# Side-chain choices in a minibinder for a DUF2240 family protein

The site on this DUF2240 family protein mixes nonpolar side chains with acidic and basic ones, mostly on helices. A binder has to fit against that surface while compensating any polar groups it takes away from water.

Target sequence: MDLRRTVAAPFRQRGVEELGESEFVAAIAMDRRWYSPAQAKRLLDVADGEGLIDRSDDAVAPTFDVGETSIPEEFSPGEDLLRDRSAFERVLDVLTDAGHEKREAVAGINQLQSDLGVTIEAAAVVYARRQGEPVTDVAERARSELAADE

Starting binder, 91 residues: DEESFKELLKKLLKKILKLIKEVSEKNDIDDDEIKEQSKDLNIDDDDSDKDASKKVKKFLKKVKKKYSKLPNADEAVSDINDFFQFIELYQ

A model of the two together, with the target as the first chain:
């Protein structure tokens, strides 16, 4: 429900059945400030994977009836709708948001992976914890992903 | 029916300038330099999307540098950073 509401909002606001991708991202990120532009672009990937949009060239169209979608006035989506990022990407986002240099973080994570003999996801969590960054949520998602693969 | 990328840039720039005006007023700070630089920022139909993006990014760097040190500027700086990110994604 929340994913459908989030995707529907730009189309309903403009009364259209199709938007350019940049128009969609701007509406979500710049007009509504629901997500950053990168997160709004990620939303399109998640929505596409859920079959909620059709993408062609730079155009985006919903596959469901946006007019029948209820969107409360106080509605705001949570970041949990973007869950399909890998644990590695999520840790890198935490580190870079905190001011860590990306290339250095990647190198440190790869070294830990080699030293500990663990997955890259586990190494990323360990690395970020050693840097003093909060990664409990990312670690929980990483464990869930490993369980599903098995 | 789609809005052009340059029209999106102009629309988003107007939002930034409104926020900058509000920050300037809250801090009792003169925004004349920023207003003057925004008048020189001429995005016309002859500009490519890349050239328009270059003009906007140059302006945003100056605004961010001036306003990043001020109290009550966090929202404006955050919107400027998001605008940079948007431009990098779509220029």
């Amino acid at each position: 429900m929340d994913l459908r509401r989030t995707v529907a909002a730009p189309f309903r606001q403009r009364g259209v059945e199709e938007l350019g991708e940049s128009e969609f991202v701007a509406a979500i990120a710049m007009d509504r400030r629901w997500y950053s532009p990168a997160q709004a672009k990620r939303l399109l990937d998640v929505a596409d994977g859920e079959g909620l949009i059709d993408r062609s060239d730079d155009a985006v169209a919903p596959t469901f009836d946006v007019g029948e979608t209820s969107i409360p006035e106080e509605f705001s989506p949570g970041e949990d709708l973007l869950r399909d990022r890998s644990a590695f990407e999520r840790v890198l986002d935490v580190l870079t948001d905190a001011g860590h240099e990306k290339r250095e973080a990647v190198a440190g994570i790869n070294q830990l992976q080699s030293d500990l003999g663990v997955t890259i996801e586990a190494a990323a969590v360990v690395y970020a914890r050693r840097q003093g960054e909060p990664v409990t949520d990312v670690a929980e998602r990483a464990r869930s992903e490993l369980a599903a693969d098995e | 029916d789609e809005e052009s990328f340059k029209e999106l840039l102009k629309k988003l720039l107007k939002k930034i300038l409104k926020l900058i005006k509000e920050v300037s007023e809250k801090n009792d700070i003169d925004d004349d330099e920023i207003k003057e630089q925004s008048k020189d920022l001429n995005i016309d139909d002859d500009d490519s999307d890349k050239d328009a993006s270059k003009k906007v990014k140059k302006f945003l760097k100056k605004v961010k540098k001036k306003y990043s040190k001020l109290p009550n500027a966090d929202e404006a700086v955050s919107d400027i950073n998001d605008f940079f990110q948007f431009i990098e994604l779509y220029q």

Every structure and effect on binding described here is computed, not measured. Each design is made from, and compared with, the best one so far, called the parent.

## Design 1: D79L and F86V

On binder helix 4, D79 forms a salt bridge with target R33, and F86 rests against target S22, V25, A26 and P37. What happens with leucine and valine in their places?

Prediction: The design scores far below the parent, with no reliable bound structure. Either substitution could be responsible, and neither is kept.

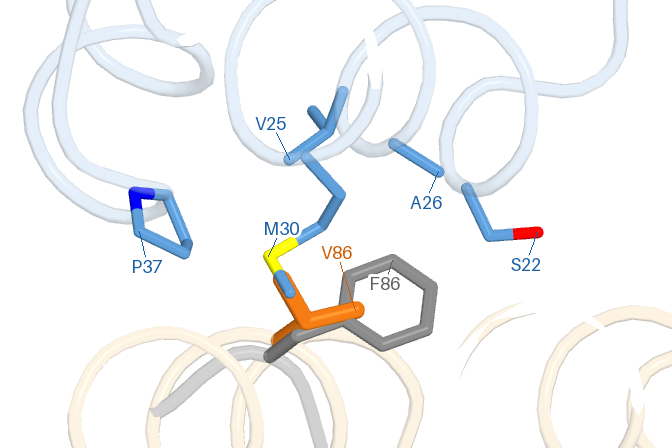
F86V laid onto the parent's pose near target S22, V25, A26 and P37, with the old side chain gray, the new one orange and target residues blue. In every panel, a dashed line is a polar contact in that particular model; the text counts only contacts that most of the models share.

## Design 2: F86V

What if only F86, which touches target S22, V25, A26 and P37, becomes valine?

Prediction: Binding is far less likely, by the model, and the parent stays. F86V alone is enough to leave no dependable pose, probably because valine cannot fill the space the ring occupies.

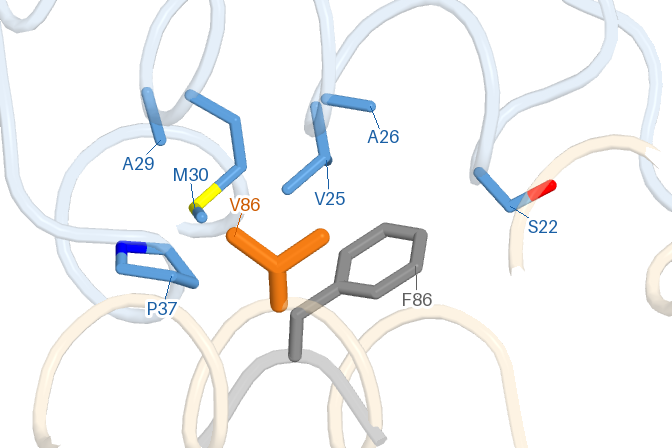
F86V overlaid on the parent's pose, among target S22, V25, A26 and P37.

## Design 3: D1S

D1, in the binder's opening loop, has no lasting contact with the target. Does serine there matter?

Prediction: This design scores above the parent and replaces it. S1 makes a backbone-to-backbone hydrogen bond with target E18 and also hydrogen-bonds to target E23. Removing a negative charge may let the loop approach these glutamates.

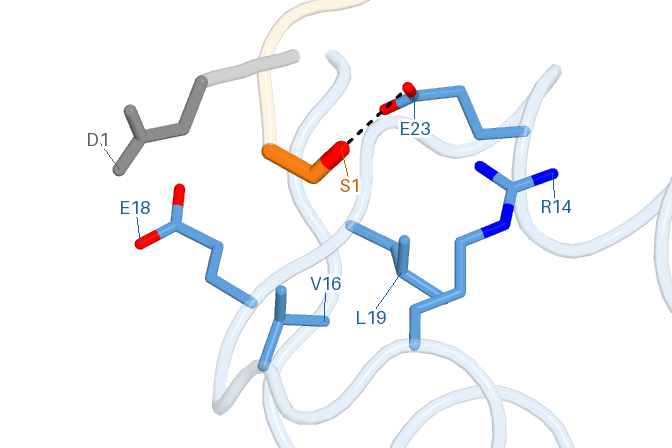
D1S with target R14, E18 and E23.

## Design 4: Q85N

Q85, on binder helix 4, lies against target P37 and A38 and hydrogen-bonds to the A38 backbone. How does asparagine compare?

Prediction: It falls far below the parent and is dropped. The binder cannot be placed with confidence. Asparagine keeps the amide but is one methylene shorter, which suggests that reach matters.

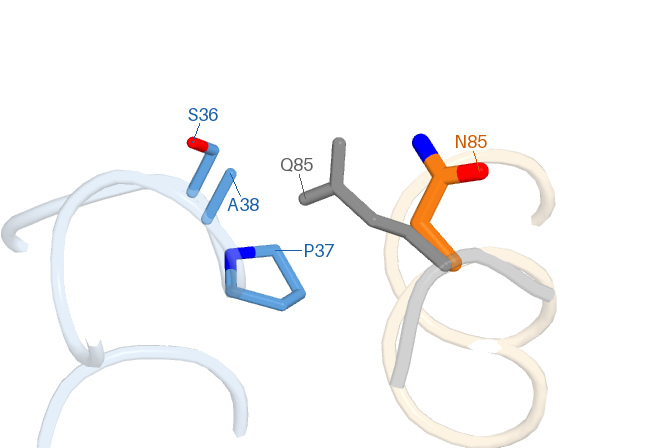
Q85N beside target S36, P37 and A38.

## Design 5: K11Y

K11, on binder helix 1, sits near target R14, another positive charge. What does tyrosine do here?

Prediction: The model finds binding more likely, so K11Y joins D1S in the parent. Y11 touches target D31 and hydrogen-bonds to it, although binder E3 loses its salt bridge to R14. The new contact and the relief of repulsion plausibly outweigh that loss.

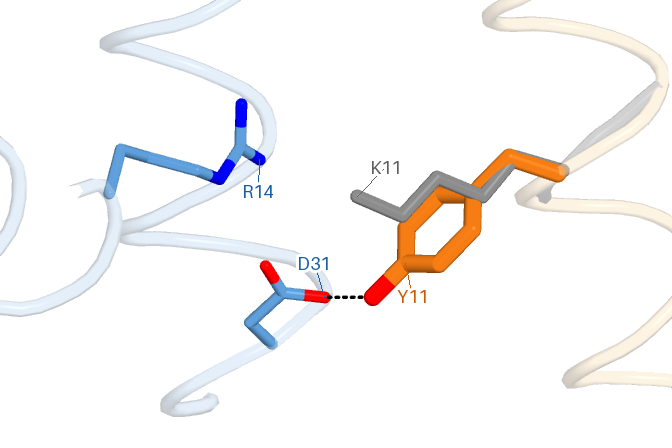
K11Y with target R14 and D31.

## Design 6: D79K

Binder D79 now lies against target R33 as well as pairing with its charge. What follows from switching to lysine?

Prediction: The design scores below the parent and is set aside. K79 contacts target M30 and R33 and hydrogen-bonds to the M30 backbone. R33 trades its salt bridge with binder E75 for one with binder D82 and gains a hydrogen bond with binder S78. A positive charge beside arginine may cost more than these contacts return.

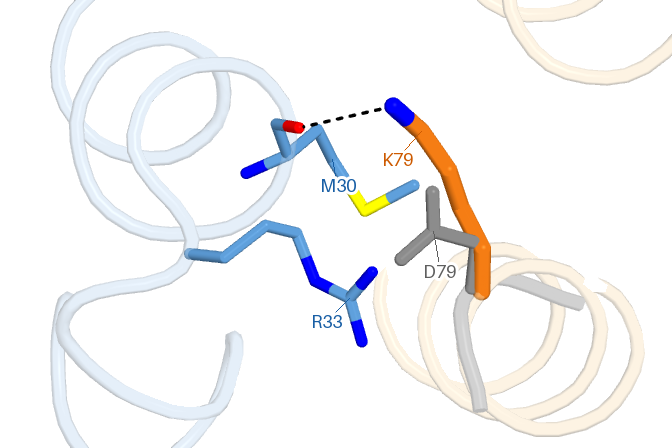
D79K with target M30 and R33.

## Design 7: Q85K

Binder Q85 meets target P37 and A38, hydrogen-bonding to the latter's backbone. How does the longer, positively charged lysine fare?

Prediction: By the model, it is far less likely to bind, and glutamine stays. No trustworthy complex emerges. Length alone seems insufficient, and the position may need a neutral amide at the proper distance.

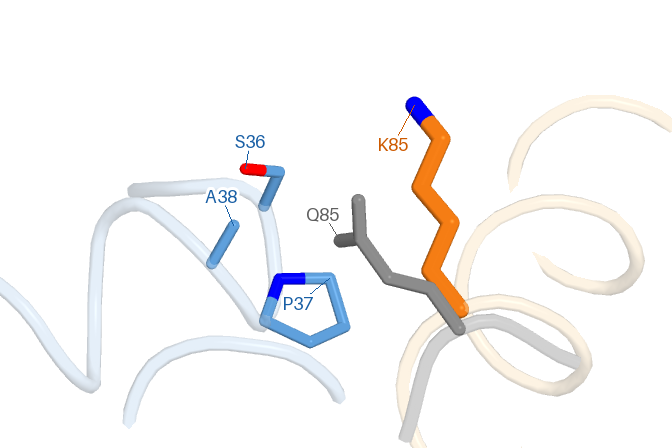
Q85K beside target S36, P37 and A38.

## Design 8: D82E and F86S

On binder helix 4, D82 touches target M30 and P37, while F86 covers target S22, V25, A26 and P37. What comes of a longer acid at 82 and serine at 86?

Prediction: The pair scores far below the parent and is discarded, leaving no reliable structure to inspect. Given F86V, loss of the ring is the likely cause, but the effect of D82E cannot be separated.

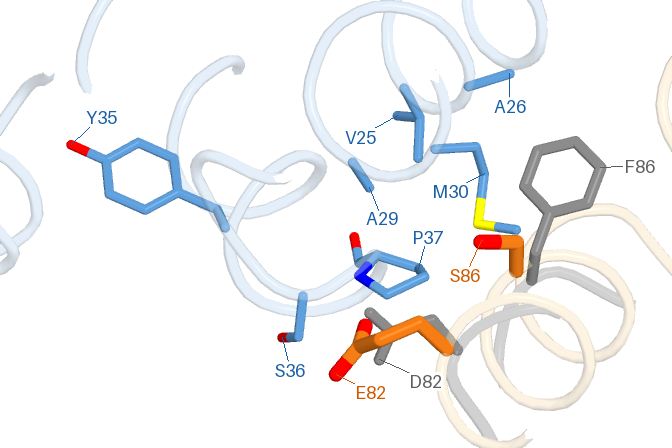
F86S and D82E laid onto the parent's pose, near target V25, A26, M30 and P37.

## Design 9: L12F

L12, on binder helix 1, leans on target M30. How does a larger hydrophobic residue compare?

Prediction: Modelled binding becomes less likely, so leucine remains. F12 reaches target A26 as well as M30, but binder Y11, D79 and D82 lose their packing against target D31, R33 and M30, respectively. The extra bulk may disturb the surrounding fit.

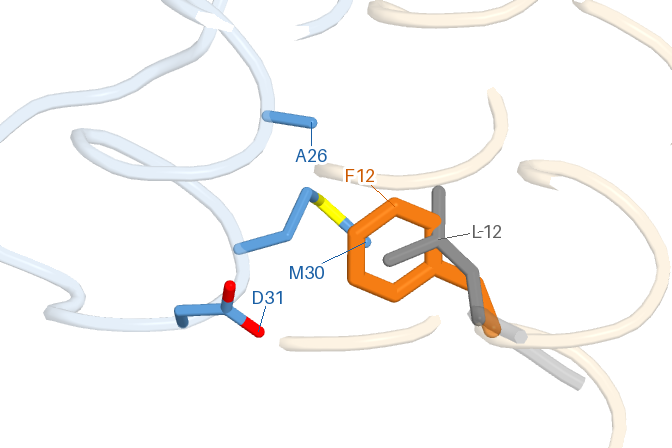
L12F with target A26, M30 and D31.

## Design 10: L89F

L89, on binder helix 4, touches target P37 in the parent. What does the same exchange do here?

Prediction: The design scores about level with the parent, which is retained. F89 contacts target P37, A38 and K41. The position apparently has room for a ring, but wider contact brings no clear benefit.

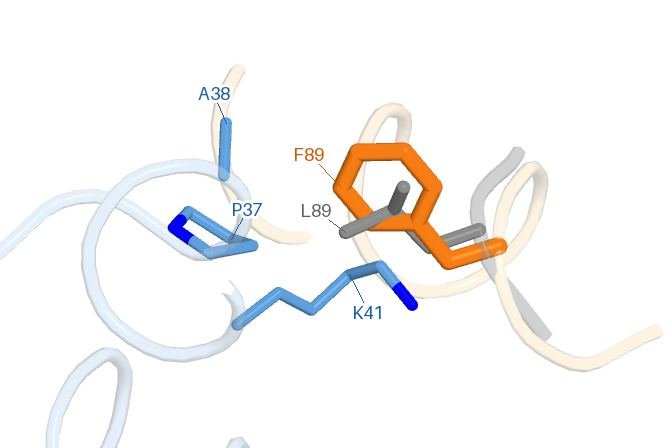
L89F with target P37, A38 and K41.

## Design 11: D79F

Binder D79 still packs against target R33 and forms a salt bridge with it. What happens with an uncharged aromatic side chain?

Prediction: It scores above the parent, and D79F is carried forward. F79 lies against target M30 and R33, and binder K15 hydrogen-bonds to the M30 backbone. R33 leaves binder E75 for binder S78 and D82, while binder L8 loses touch with target A26.

Lysine at 79 produces the same exchange of partners around R33, so that exchange alone does not explain the gain. More likely, the ring covers methionine and arginine without adding a repelling charge.

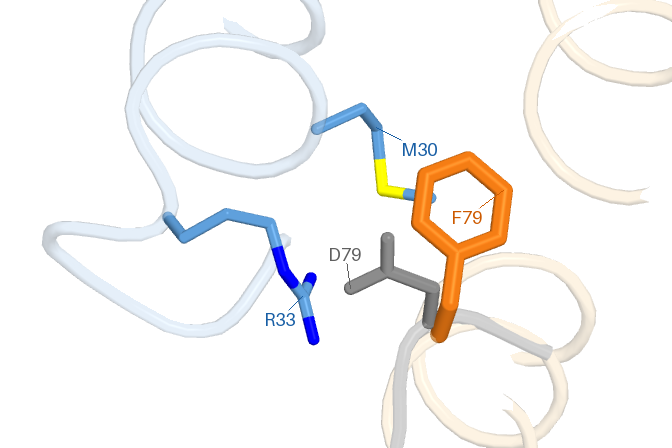
D79F with target M30 and R33.

## Design 12: F83V and Y90H

On binder helix 4, F83 touches target M30, and Y90 lies across target E21, S22 and V25, hydrogen-bonding to E21. What is the effect of making both smaller?

Prediction: The model rates binding less likely, and neither substitution is kept. V83 only grazes M30, and H90 has just a hydrogen bond to S22. Binder L89 gains contact with target A38, while binder Q85 loses a hydrogen bond to target S36. Reduced packing probably explains the decline, though the share of each substitution is unknown.

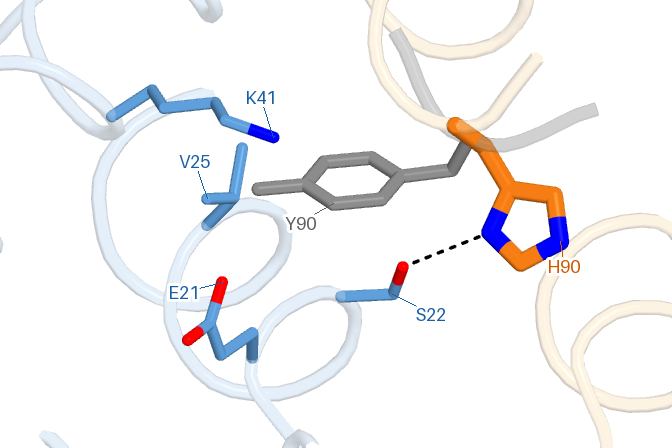
Y90H with target E21, S22, V25 and K41.

## Design 13: D82I

Binder D82 now has a salt bridge to target R33 and touches target M30 and P37. How does nonpolar isoleucine do?

Prediction: It comes in below the parent, so aspartate stays. I82 contacts M30, R33 and P37 but cannot form the salt bridge. Binder L8 and F86 gain packing, while binder K15, S78 and Q85 lose hydrogen bonds to target M30, R33 and S36. The added packing appears not to repay the polar losses.

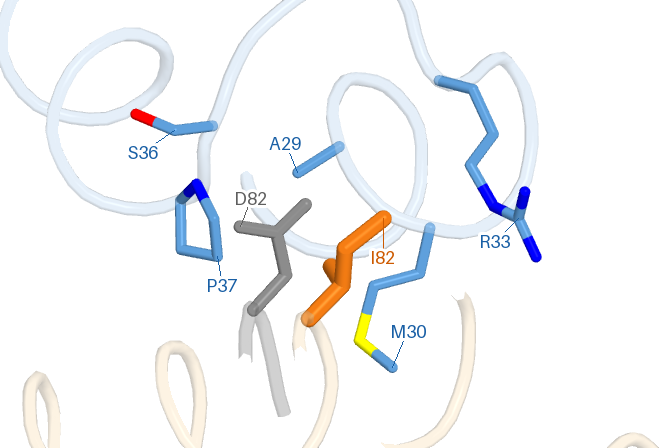
D82I with target M30, R33, S36 and P37.

## Design 14: Q85W

In this parent, Q85 rests on target P37 and A38 and hydrogen-bonds to target S36 and the A38 backbone. What does tryptophan change?

Prediction: Binding is far less likely in the model, and the parent stands. W85 touches only P37, and binder K15 and L89 lose contacts with target M30 and K41. Together with the asparagine and lysine results, this suggests a need for glutamine's particular shape and hydrogen bonding.

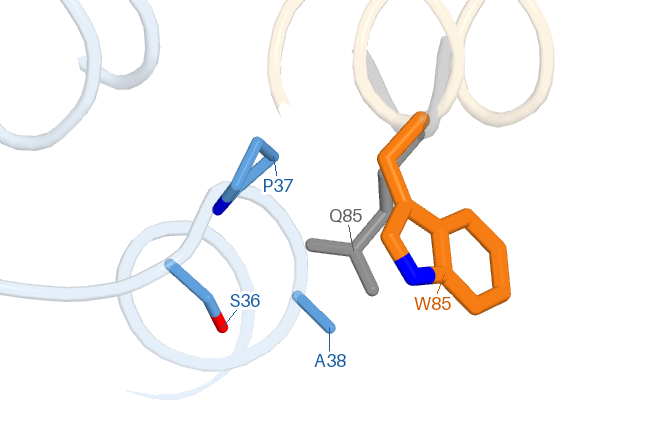
Q85W beside target S36, P37 and A38.

## Design 15: E2F and I16L

Neither E2, in the binder's opening loop, nor I16, on its helix 1, contacts the target consistently. What do phenylalanine and leucine do in their places?

Prediction: The pair scores above the parent, and both are kept. F2 lies against target R14 and E23, with a backbone hydrogen bond to E23, while L16 makes no steady contact. Binder L8 shifts from target E23 to A26, and binder K15 and Q85 lose their hydrogen bonds to target M30 and S36. The new loop contacts offer a possible explanation, but neither substitution is tested alone.

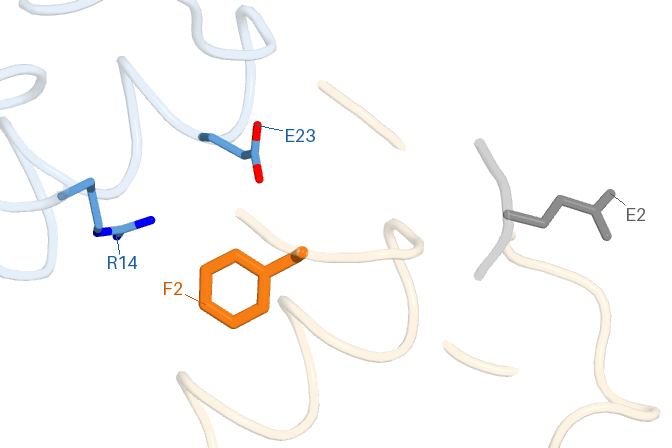
E2F near target R14 and E23, with the old binder laid onto the new pose.

## The resulting binder

Design 15 is the best overall. It carries D1S, E2F, K11Y, I16L and D79F and scores far above the start, with a confidently predicted interface.

Final sequence: SFESFKELLKYLLKKLLKLIKEVSEKNDIDDDEIKEQSKDLNIDDDDSDKDASKKVKKFLKKVKKKYSKLPNADEAVSFINDFFQFIELYQ

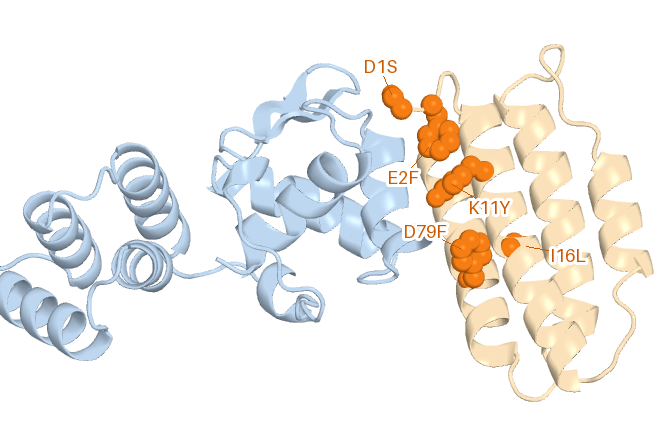
The whole final complex, with the target pale blue, the binder pale orange and side chains that differ from the start as orange spheres.

## What this target wants from a binder

The predictions favor an interface built on binder helix 4, with phenylalanine at 86 against target S22, V25, A26 and P37, and glutamine at 85 reaching the target's A38 backbone. Around target M30 and R33, they favor an aromatic ring at binder position 79 beside aspartate at 82. Binder F83 and Y90 score above the smaller pair tried, while position 89 accepts leucine or phenylalanine.

On binder helix 1, the model prefers tyrosine at 11, facing target D31, and leucine at 12, facing target M30. In the opening loop it prefers uncharged residues near target E23: serine at 1 and, tested only alongside I16L, phenylalanine at 2.

The predictions argue against shrinking binder F86, replacing Q85, enlarging L12, placing a positive charge at 79, or giving up the salt bridge at 82 for nonpolar contact.